Interviewer: The target is UPF0212 protein TSIB_1358 from Thermococcus sibiricus, and the site lies mostly on its beta strands, with part of a helix alongside.

The target sequence is: MGDYIVVLEAPIIVREVESADDAINVAVSKVAKALNKEKLDFVRVEIGYSQCPVCGSPFESAFVIGNVGLVGIYLTLKVFNAQSLEHAERIAKAVVGKALKKVPLKVFEIKEFHDGKEEGIELNNHKNEF

The starting antibody Fv is: VH: QVQLVQSGAEVKKPGASVKVSCKASGYTSKHYYMNWMRQAPGQGLEWMGWISVENRVTTYADKFQGRVTFTLDTSISTAYMELSRLRSDDTAVYYCARIHLGLPGYFDDDIIWGQGTLVTVSS VL: DVVMTQSPLSLPVTLGQPASISCRSSQSLYRYNNRYNLHWYLQKPGQSPQLLIYLASDRASGVPDRFSGSGSGTDFTLKISRVEAEDVGVYYCMQNKNGLFTFGQGTKLEIK

Structure prediction before any mutation:
Amino acid sequence: MGDYIVVLEAPIIVREVESADDAINVAVSKVAKALNKEKLDFVRVEIGYSQCPVCGSPFESAFVIGNVGLVGIYLTLKVFNAQSLEHAERIAKAVVGKALKKVPLKVFEIKEFHDGKEEGIELNNHKNEF
Amino acid sequence: QVQLVQSGAEVKKPGASVKVSCKASGYTSKHYYMNWMRQAPGQGLEWMGWISVENRVTTYADKFQGRVTFTLDTSISTAYMELSRLRSDDTAVYYCARIHLGLPGYFDDDIIWGQGTLVTVSS
Amino acid sequence: DVVMTQSPLSLPVTLGQPASISCRSSQSLYRYNNRYNLHWYLQKPGQSPQLLIYLASDRASGVPDRFSGSGSGTDFTLKISRVEAEDVGVYYCMQNKNGLFTFGQGTKLEIK
Repeated sequence: MGDYIVVLEAPIIVREVESADDAINVAVSKVAKALNKEKLDFVRVEIGYSQCPVCGSPFESAFVIGNVGLVGIYLTLKVFNAQSLEHAERIAKAVVGKALKKVPLKVFEIKEFHDGKEEGIELNNHKNEF
Repeated sequence: QVQLVQSGAEVKKPGASVKVSCKASGYTSKHYYMNWMRQAPGQGLEWMGWISVENRVTTYADKFQGRVTFTLDTSISTAYMELSRLRSDDTAVYYCARIHLGLPGYFDDDIIWGQGTLVTVSS
Repeated sequence: DVVMTQSPLSLPVTLGQPASISCRSSQSLYRYNNRYNLHWYLQKPGQSPQLLIYLASDRASGVPDRFSGSGSGTDFTLKISRVEAEDVGVYYCMQNKNGLFTFGQGTKLEIK
């Protein structure tokens, strides 16, 4: 049993945007609305970073071509009382995936932690609640 | 927990080179950049650049471009900073620091600094 | 390049009193959702810098709640509600927008 912080990476496509900043704002709003609808307001939404393949410099993950944007979003949540790292990953993907339907989710980062006083997904081994 | 342990203090003559090592203990994500900073006596922190642990691409601050090289030896979890053509104003404490890509300070071990390496350049 | 300006550069404080340090950037450090690419470090005498505040307002793990960060756009503030002897050192703001890191000049906090 353990508590885990899971960071998921989500590719978000947005349309009718003219700049990377515009795309970021629209994508963050779209994701926040979807999470709110599923009562997942505790999931932290952050713009992701990409690395330039030539110079290695990180930049905010937003690309705009022809008024269509592709935005990388990091989604951070805590999963409490999971049986394993793999269990925490499956739960995080399932919960977020319900809100972000048709969006492929990839684990960007996952780590066990031991100070679990924050909001997150509580797993109960005696019940199927979550 | 990740720790960064740097090589010991060095005394160099002008015109020489110095290579400072920074060994990481503990395994964590590959989504880190190893940063190098320096601090001249009585001065503030100065960023020298970074190397991506994931793909080894480097970025050097303009001031150091052409004199500094960052490398990694992942077999021993060690990063290196080499500074050439040393001058007396390169006397400083040199720090390595692992900084997580886009999520600084979110995990306890995402931002870890080495203890510093004093490099003294004098004739 | 982004220029970071701290004030004051020297901050003598009486124990138990509040302290405030300002940091201004030459460009907006906005990231998203009222978060900013602005971070605060403390370097205690003889030690490496340690992270206090990230994304302008989030406390790093283990940092006492007497430390708080605020601000938006180009203007940011670090506050200490009650200065303790262990808070002595040099405080730096740092920005990392676009992957290039710039530190402020530092603010030396000392007990008077």

How do they meet?

Designer: Every structure and binding outcome here is computed, not measured. Numbering is sequential along each chain; I label antibody residues heavy or light, and unlabelled ones belong to the target. The third heavy loop covers the strands, with heavy F107 against I5, V7, E109 and K111. The first heavy loop reaches F108 and E109, the second meets the stretch from Q51 to P58, and the light chain touches R44, E46, I47 and Y49.

Interviewer: The first round combines heavy V to I at position 57, Y to L at 106 and F to Y at 107 with light R to L at 31. What happens?

Designer: Computed binding is about unchanged, so the start remains the running best. Light R31 originally hydrogen-bonds to the I47 backbone, which a leucine side chain cannot do, but the mutant's pose is too uncertain to interpret.

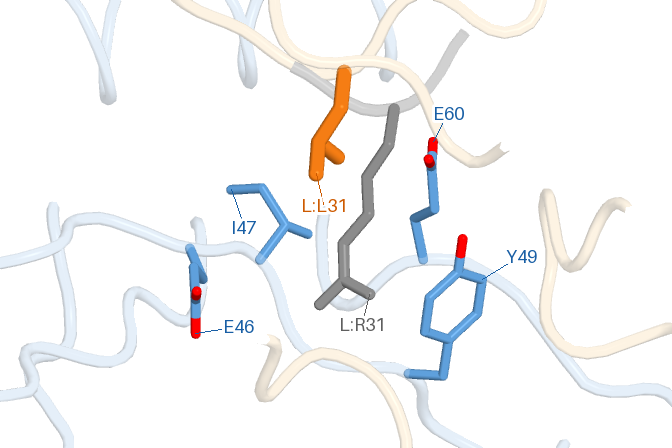
Light R to L at position 31 is shown with target E46, I47, Y49 and E60, with the old side chain gray, the new one orange and the target blue. Here and below, any dashes link polar atoms that lie close in one sampled model; a bond that most other predictions lack is treated as absent in the text.

Interviewer: What about heavy E to Y at position 54?

Designer: It scores level with the running best and is not kept. The glutamate only grazes Q51, and the tyrosine finds no lasting partner. The pose shifts, trading some contacts for others.

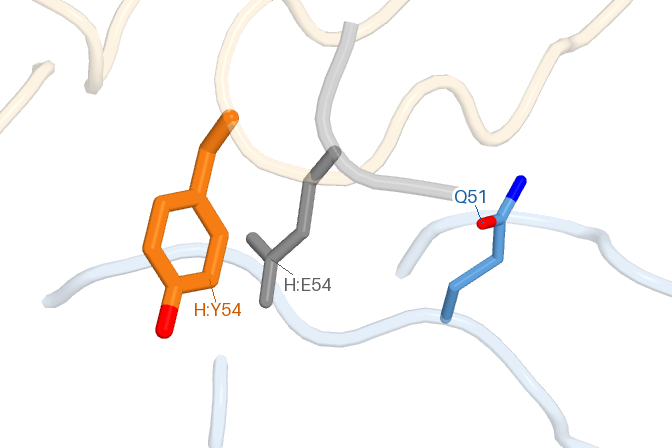
Heavy E to Y at position 54 is shown with target Q51.

Interviewer: And heavy L to W at position 101?

Designer: The predicted effect is neutral, so leucine stays. The larger ring retains Y49 and Q51 and exchanges P58 for S50 and F108, apparently an even trade.

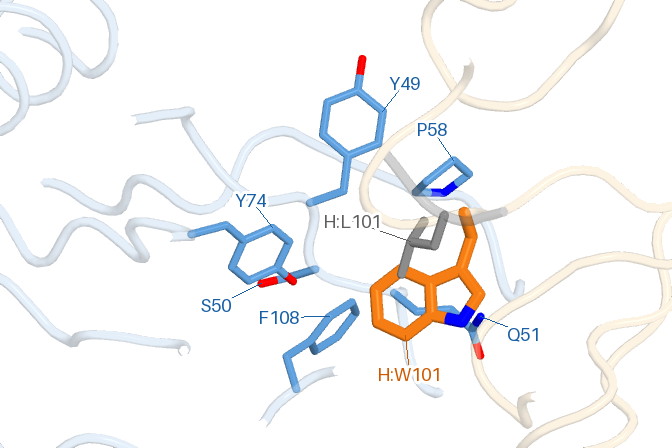
Heavy L to W at position 101 appears with target Y49, S50, Q51, P58 and F108.

Interviewer: What does heavy G to F at position 102 do?

Designer: Computed binding goes up slightly, making this the running best. Glycine hardly reaches Y49, whereas phenylalanine rests against G48, Y74 and F108. Covering that aromatic patch plausibly outweighs losses elsewhere, including the hydrogen bond from heavy S52 to Q51.

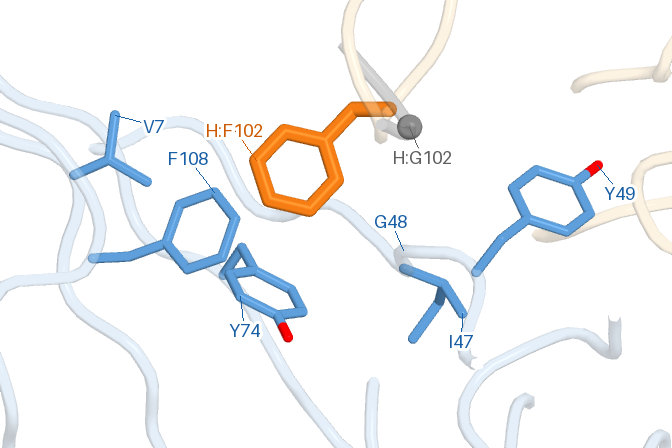
Heavy G to F at position 102 appears with target G48, Y49, Y74 and F108.

Interviewer: Next come heavy H to V at position 31, Y to R at 32 and V to S at 57, plus light N to A at 33.

Designer: The modelled interface deteriorates slightly, and the set is dropped. Heavy S57 hydrogen-bonds to Q51 and heavy R32 touches F108, but heavy V31 loses histidine's bond to the F108 backbone. In the shifted pose, heavy F102 also leaves Y74 and F108. No single mutation can be blamed.

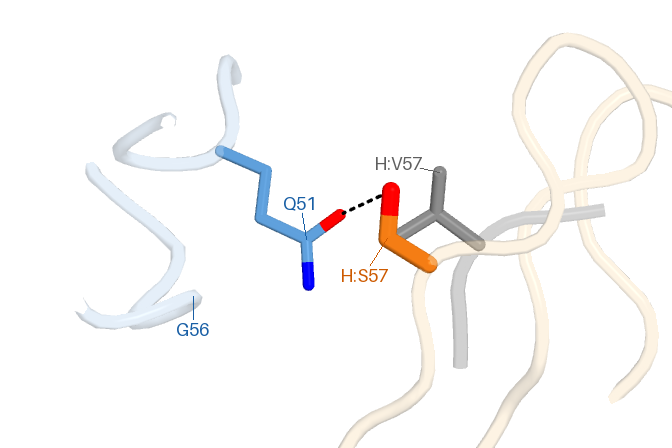
Heavy V to S at position 57 is shown with target Q51 and G56.

Interviewer: How about heavy V to I at position 57, Y to F at 106 and F to G at 107, with light N to D at 37?

Designer: Computed binding holds steady, and none is adopted. The pose shifts, and heavy F106 takes over the I5, V7, E109 and K111 surface vacated by heavy F107. One ring seems to stand in for the other.

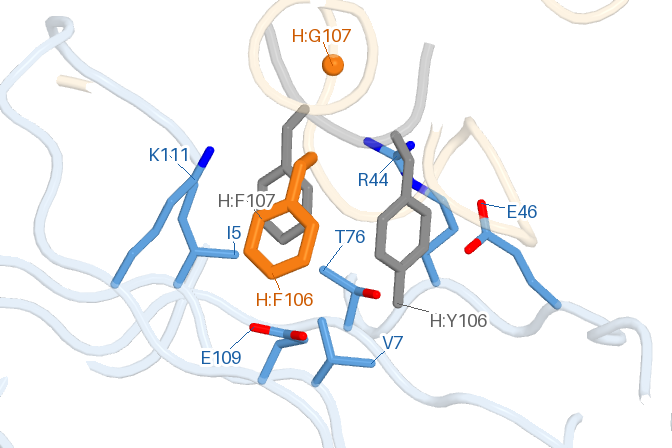
Heavy Y to F at position 106 and F to G at 107 appear with target I5, V7, R44, E109 and K111.

Interviewer: And heavy Y to F at position 106 alone?

Designer: That is predicted to improve binding and becomes the running best. Tyrosine leans on R44; with its hydroxyl gone, the pose shifts and the residue's backbone hydrogen-bonds to R44. The heavy G105 backbone bonds to E46, and heavy P104 settles on G48 and Y74, while heavy F102 leaves Y74 and F108. The benefit may come from reseating the loop.

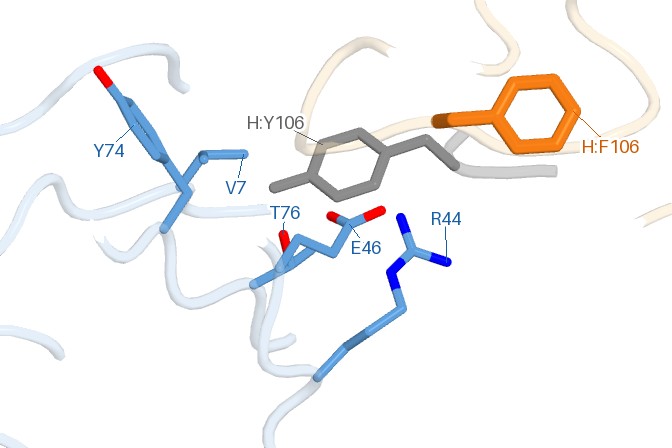
Heavy Y to F at position 106 is shown with target R44, E46 and Y74.

Interviewer: What follows from heavy R to G at position 56, V to I at 57 and L to P at 101, plus light N to L at 33?

Designer: The design scores about the same, so the running best stands. Light L33 reaches V28 and A32, and heavy E54 bonds to Q51. Perhaps offsetting that, heavy P104 leaves G48 and Y74, and heavy H31 loses its bond to F108.

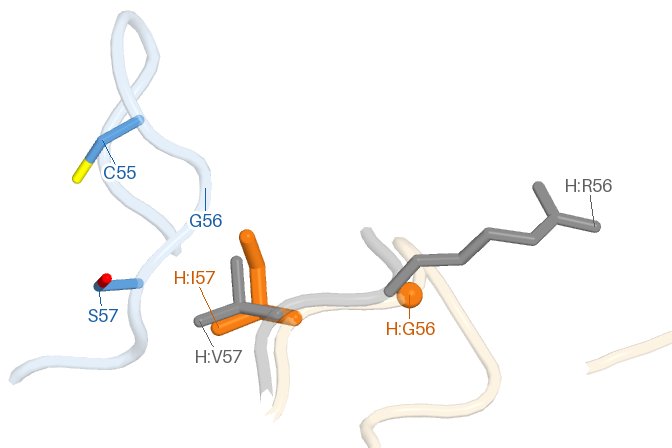
Heavy V to I at position 57 and R to G at 56 appear with target C55, G56 and S57, the old binder overlaid on the new pose.

Interviewer: Now take heavy V to I at positions 53 and 57 and I to V at 111, with light N to L at 33.

Designer: Computed binding goes down, and these are discarded. Heavy I57 adds P53 and light L33 meets V28, while the other two have no stable target contact. As the pose moves, heavy P104 comes off G48 and Y74 and heavy S29 loses its bond to E109, which may outweigh new bonds from heavy Y32.

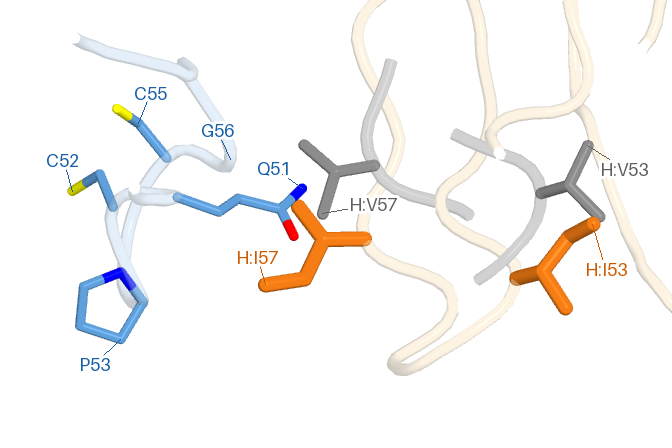
Heavy V to I at positions 57 and 53 is shown with target Q51, P53 and G56.

Interviewer: What does heavy V to I at position 57 do by itself?

Designer: The predicted effect is probably negative, so it is left out. Valine touches Q51 and G56, but the bulkier isoleucine keeps only G56. Nearby residues gain contacts, while heavy P104 loses G48.

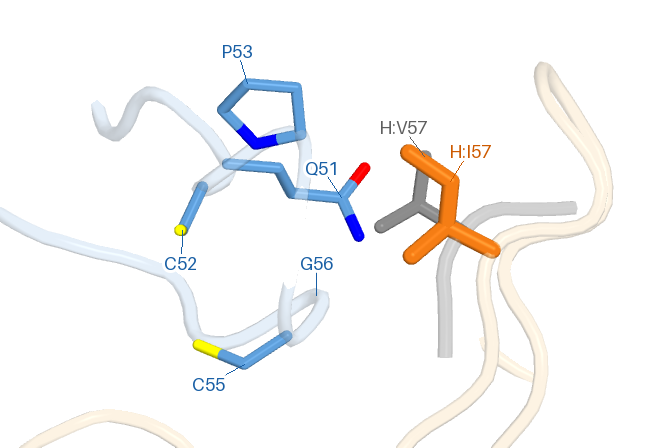
Heavy V to I at position 57 appears with target Q51, C55 and G56.

Interviewer: And heavy I to V at position 111 by itself?

Designer: It probably scores below the running best and is not kept. Neither side chain steadily touches the target. Heavy P104 again loses G48, but any effect looks indirect.

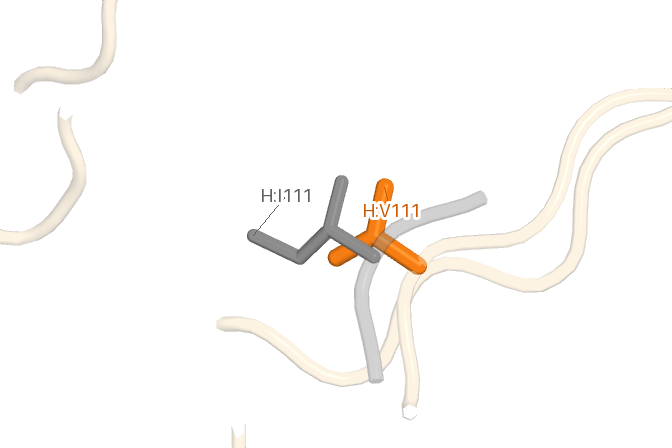
Heavy I to V at position 111 is shown, with no target residue near enough to draw.

Interviewer: What about heavy T to M at position 58?

Designer: Predicted binding hardly moves, and threonine stays. Neither residue engages the target, and the small changes elsewhere appear to cancel.

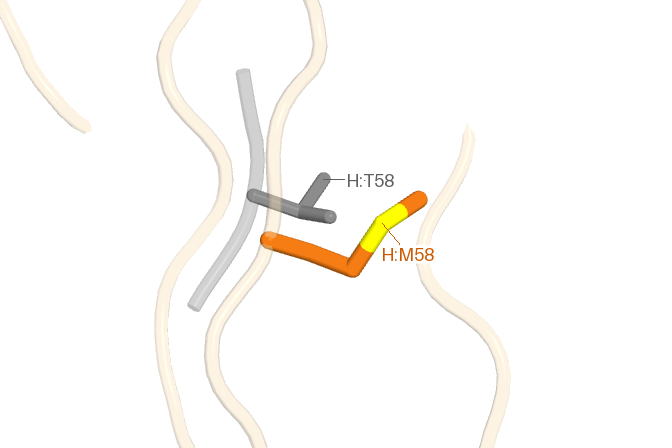
Heavy T to M at position 58 is shown, with no target residue in drawing range.

Interviewer: Another round joins heavy V to I at position 57 and L to I at 103 with light N to D at 37 and F to L at 101. How does it fare?

Designer: The modelled interface improves, and all four enter the running best. Heavy I57 keeps Q51 and G56, heavy I103 still only skims E46, light D37 now brushes Y49, and light L101 has no stable partner. The heavy G105 backbone gains a hydrogen bond to R44, which may help, but the contacts do not reveal which mutation matters.

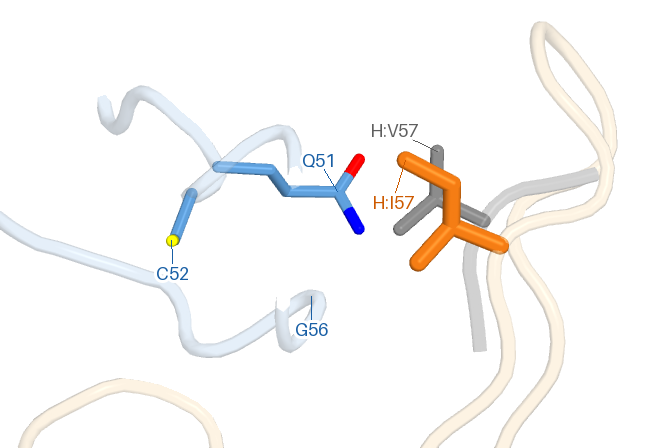
Heavy V to I at position 57 is shown with target Q51, C52 and G56.

Interviewer: What of heavy S to R at position 29, H to N at 31, Y to H at 33 and P to Y at 104?

Designer: Computed binding goes down sharply, so none is retained. Heavy R29 forms a salt bridge with E109, and heavy Y104 bonds to R44, E46 and E109. Yet the pose shifts, heavy W50 loses Q51 and P58, and heavy N55 loses its bond to Q51. Loosening that region or losing proline's rigidity could be costly, though the contacts do not explain so large a drop.

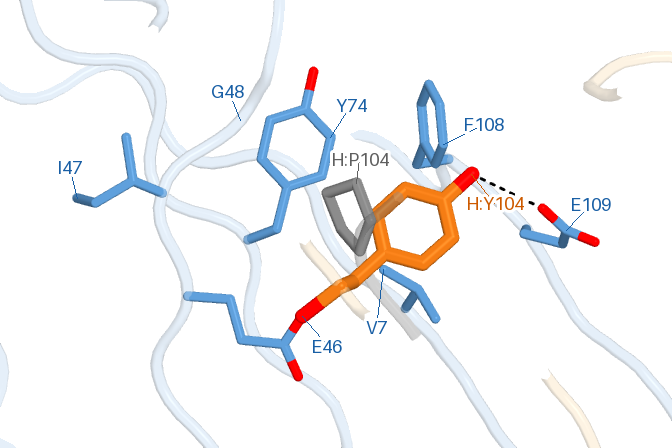
Heavy P to Y at position 104 appears with target E46, G48, Y74, F108 and E109.

Interviewer: And heavy F to Y at position 102?

Designer: It is predicted to impair binding, so phenylalanine stays. That ring now lies against Y49, which tyrosine scarcely touches, suggesting the hydroxyl fits poorly. Light R31 also swaps its salt bridge from E46 to E60.

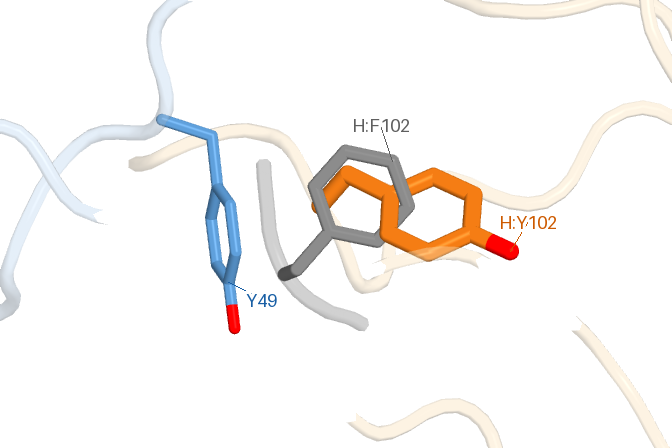
Heavy F to Y at position 102 is shown with target Y49.

Interviewer: What happens with heavy R to G at position 56 and F to Y at both 102 and 107, plus light L to R at 100?

Designer: The combination scores below the running best and is dropped. Both tyrosines keep the old rings' contacts, and light R100 reaches P58. However, heavy N55 loses its bond to Q51 and light R31 its salt bridge with E46. Heavy Y102 may contribute, given its result alone.

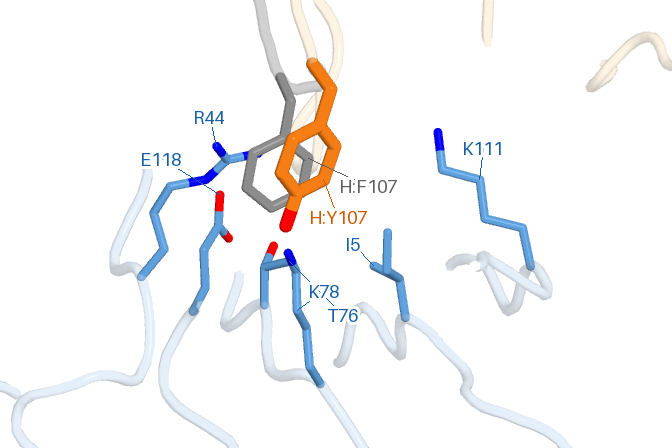
Heavy F to Y at position 107 appears with target I5, R44, T76 and K78.

Interviewer: Which design comes out best overall?

Designer: The one carrying heavy I57, F102, I103 and F106 with light D37 and L101. Its predicted binding is far better than the start's, with moderate confidence in the modelled interface.

Its sequence is: VH: QVQLVQSGAEVKKPGASVKVSCKASGYTSKHYYMNWMRQAPGQGLEWMGWISVENRITTYADKFQGRVTFTLDTSISTAYMELSRLRSDDTAVYYCARIHLFIPGFFDDDIIWGQGTLVTVSS VL: DVVMTQSPLSLPVTLGQPASISCRSSQSLYRYNNRYDLHWYLQKPGQSPQLLIYLASDRASGVPDRFSGSGSGTDFTLKISRVEAEDVGVYYCMQNKNGLLTFGQGTKLEIK

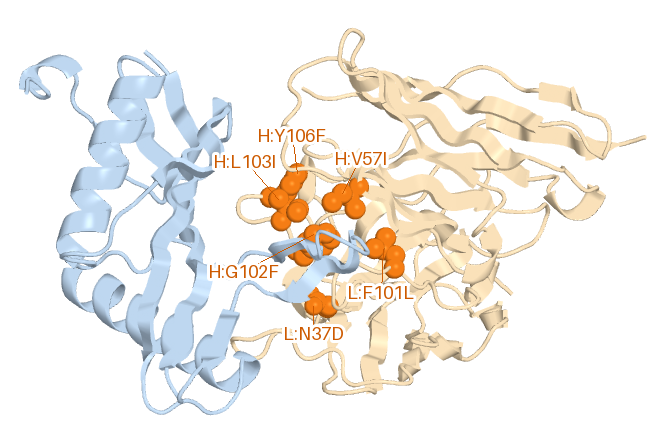
The whole final complex shows the target in pale blue and the binder in pale orange, with side chains that differ from the start as orange spheres.

Interviewer: So what does this target want from a binder?

Designer: The predictions favor a third heavy loop whose backbone, at heavy G105 and F106, hydrogen-bonds to the R44 and E46 stretch. Nonpolar rings surround those bonds: heavy P104 on G48, Y74 and F108, heavy F102 on Y49, and heavy F107 on I5, R44, T76 and K78. Single mutations support phenylalanine over tyrosine at heavy 102 and 106.

Around that core, the model places polar partners: heavy Y27 and S29 for E109, heavy H31 for the F108 backbone, heavy Y33 and N55 for Q51, and light Y32 for the I47 backbone. Heavy W50 covers Q51 and P58, while heavy D110 and light R31 supply opposite charges to K111 and E46.

The predictions argue against a hydroxyl at heavy 102 and, more tentatively, against changes that unseat heavy P104 or loosen the hold on Q51. Extra bulk at heavy 54, 58 or 101 brings no predicted gain, so weigh each new contact against those it displaces.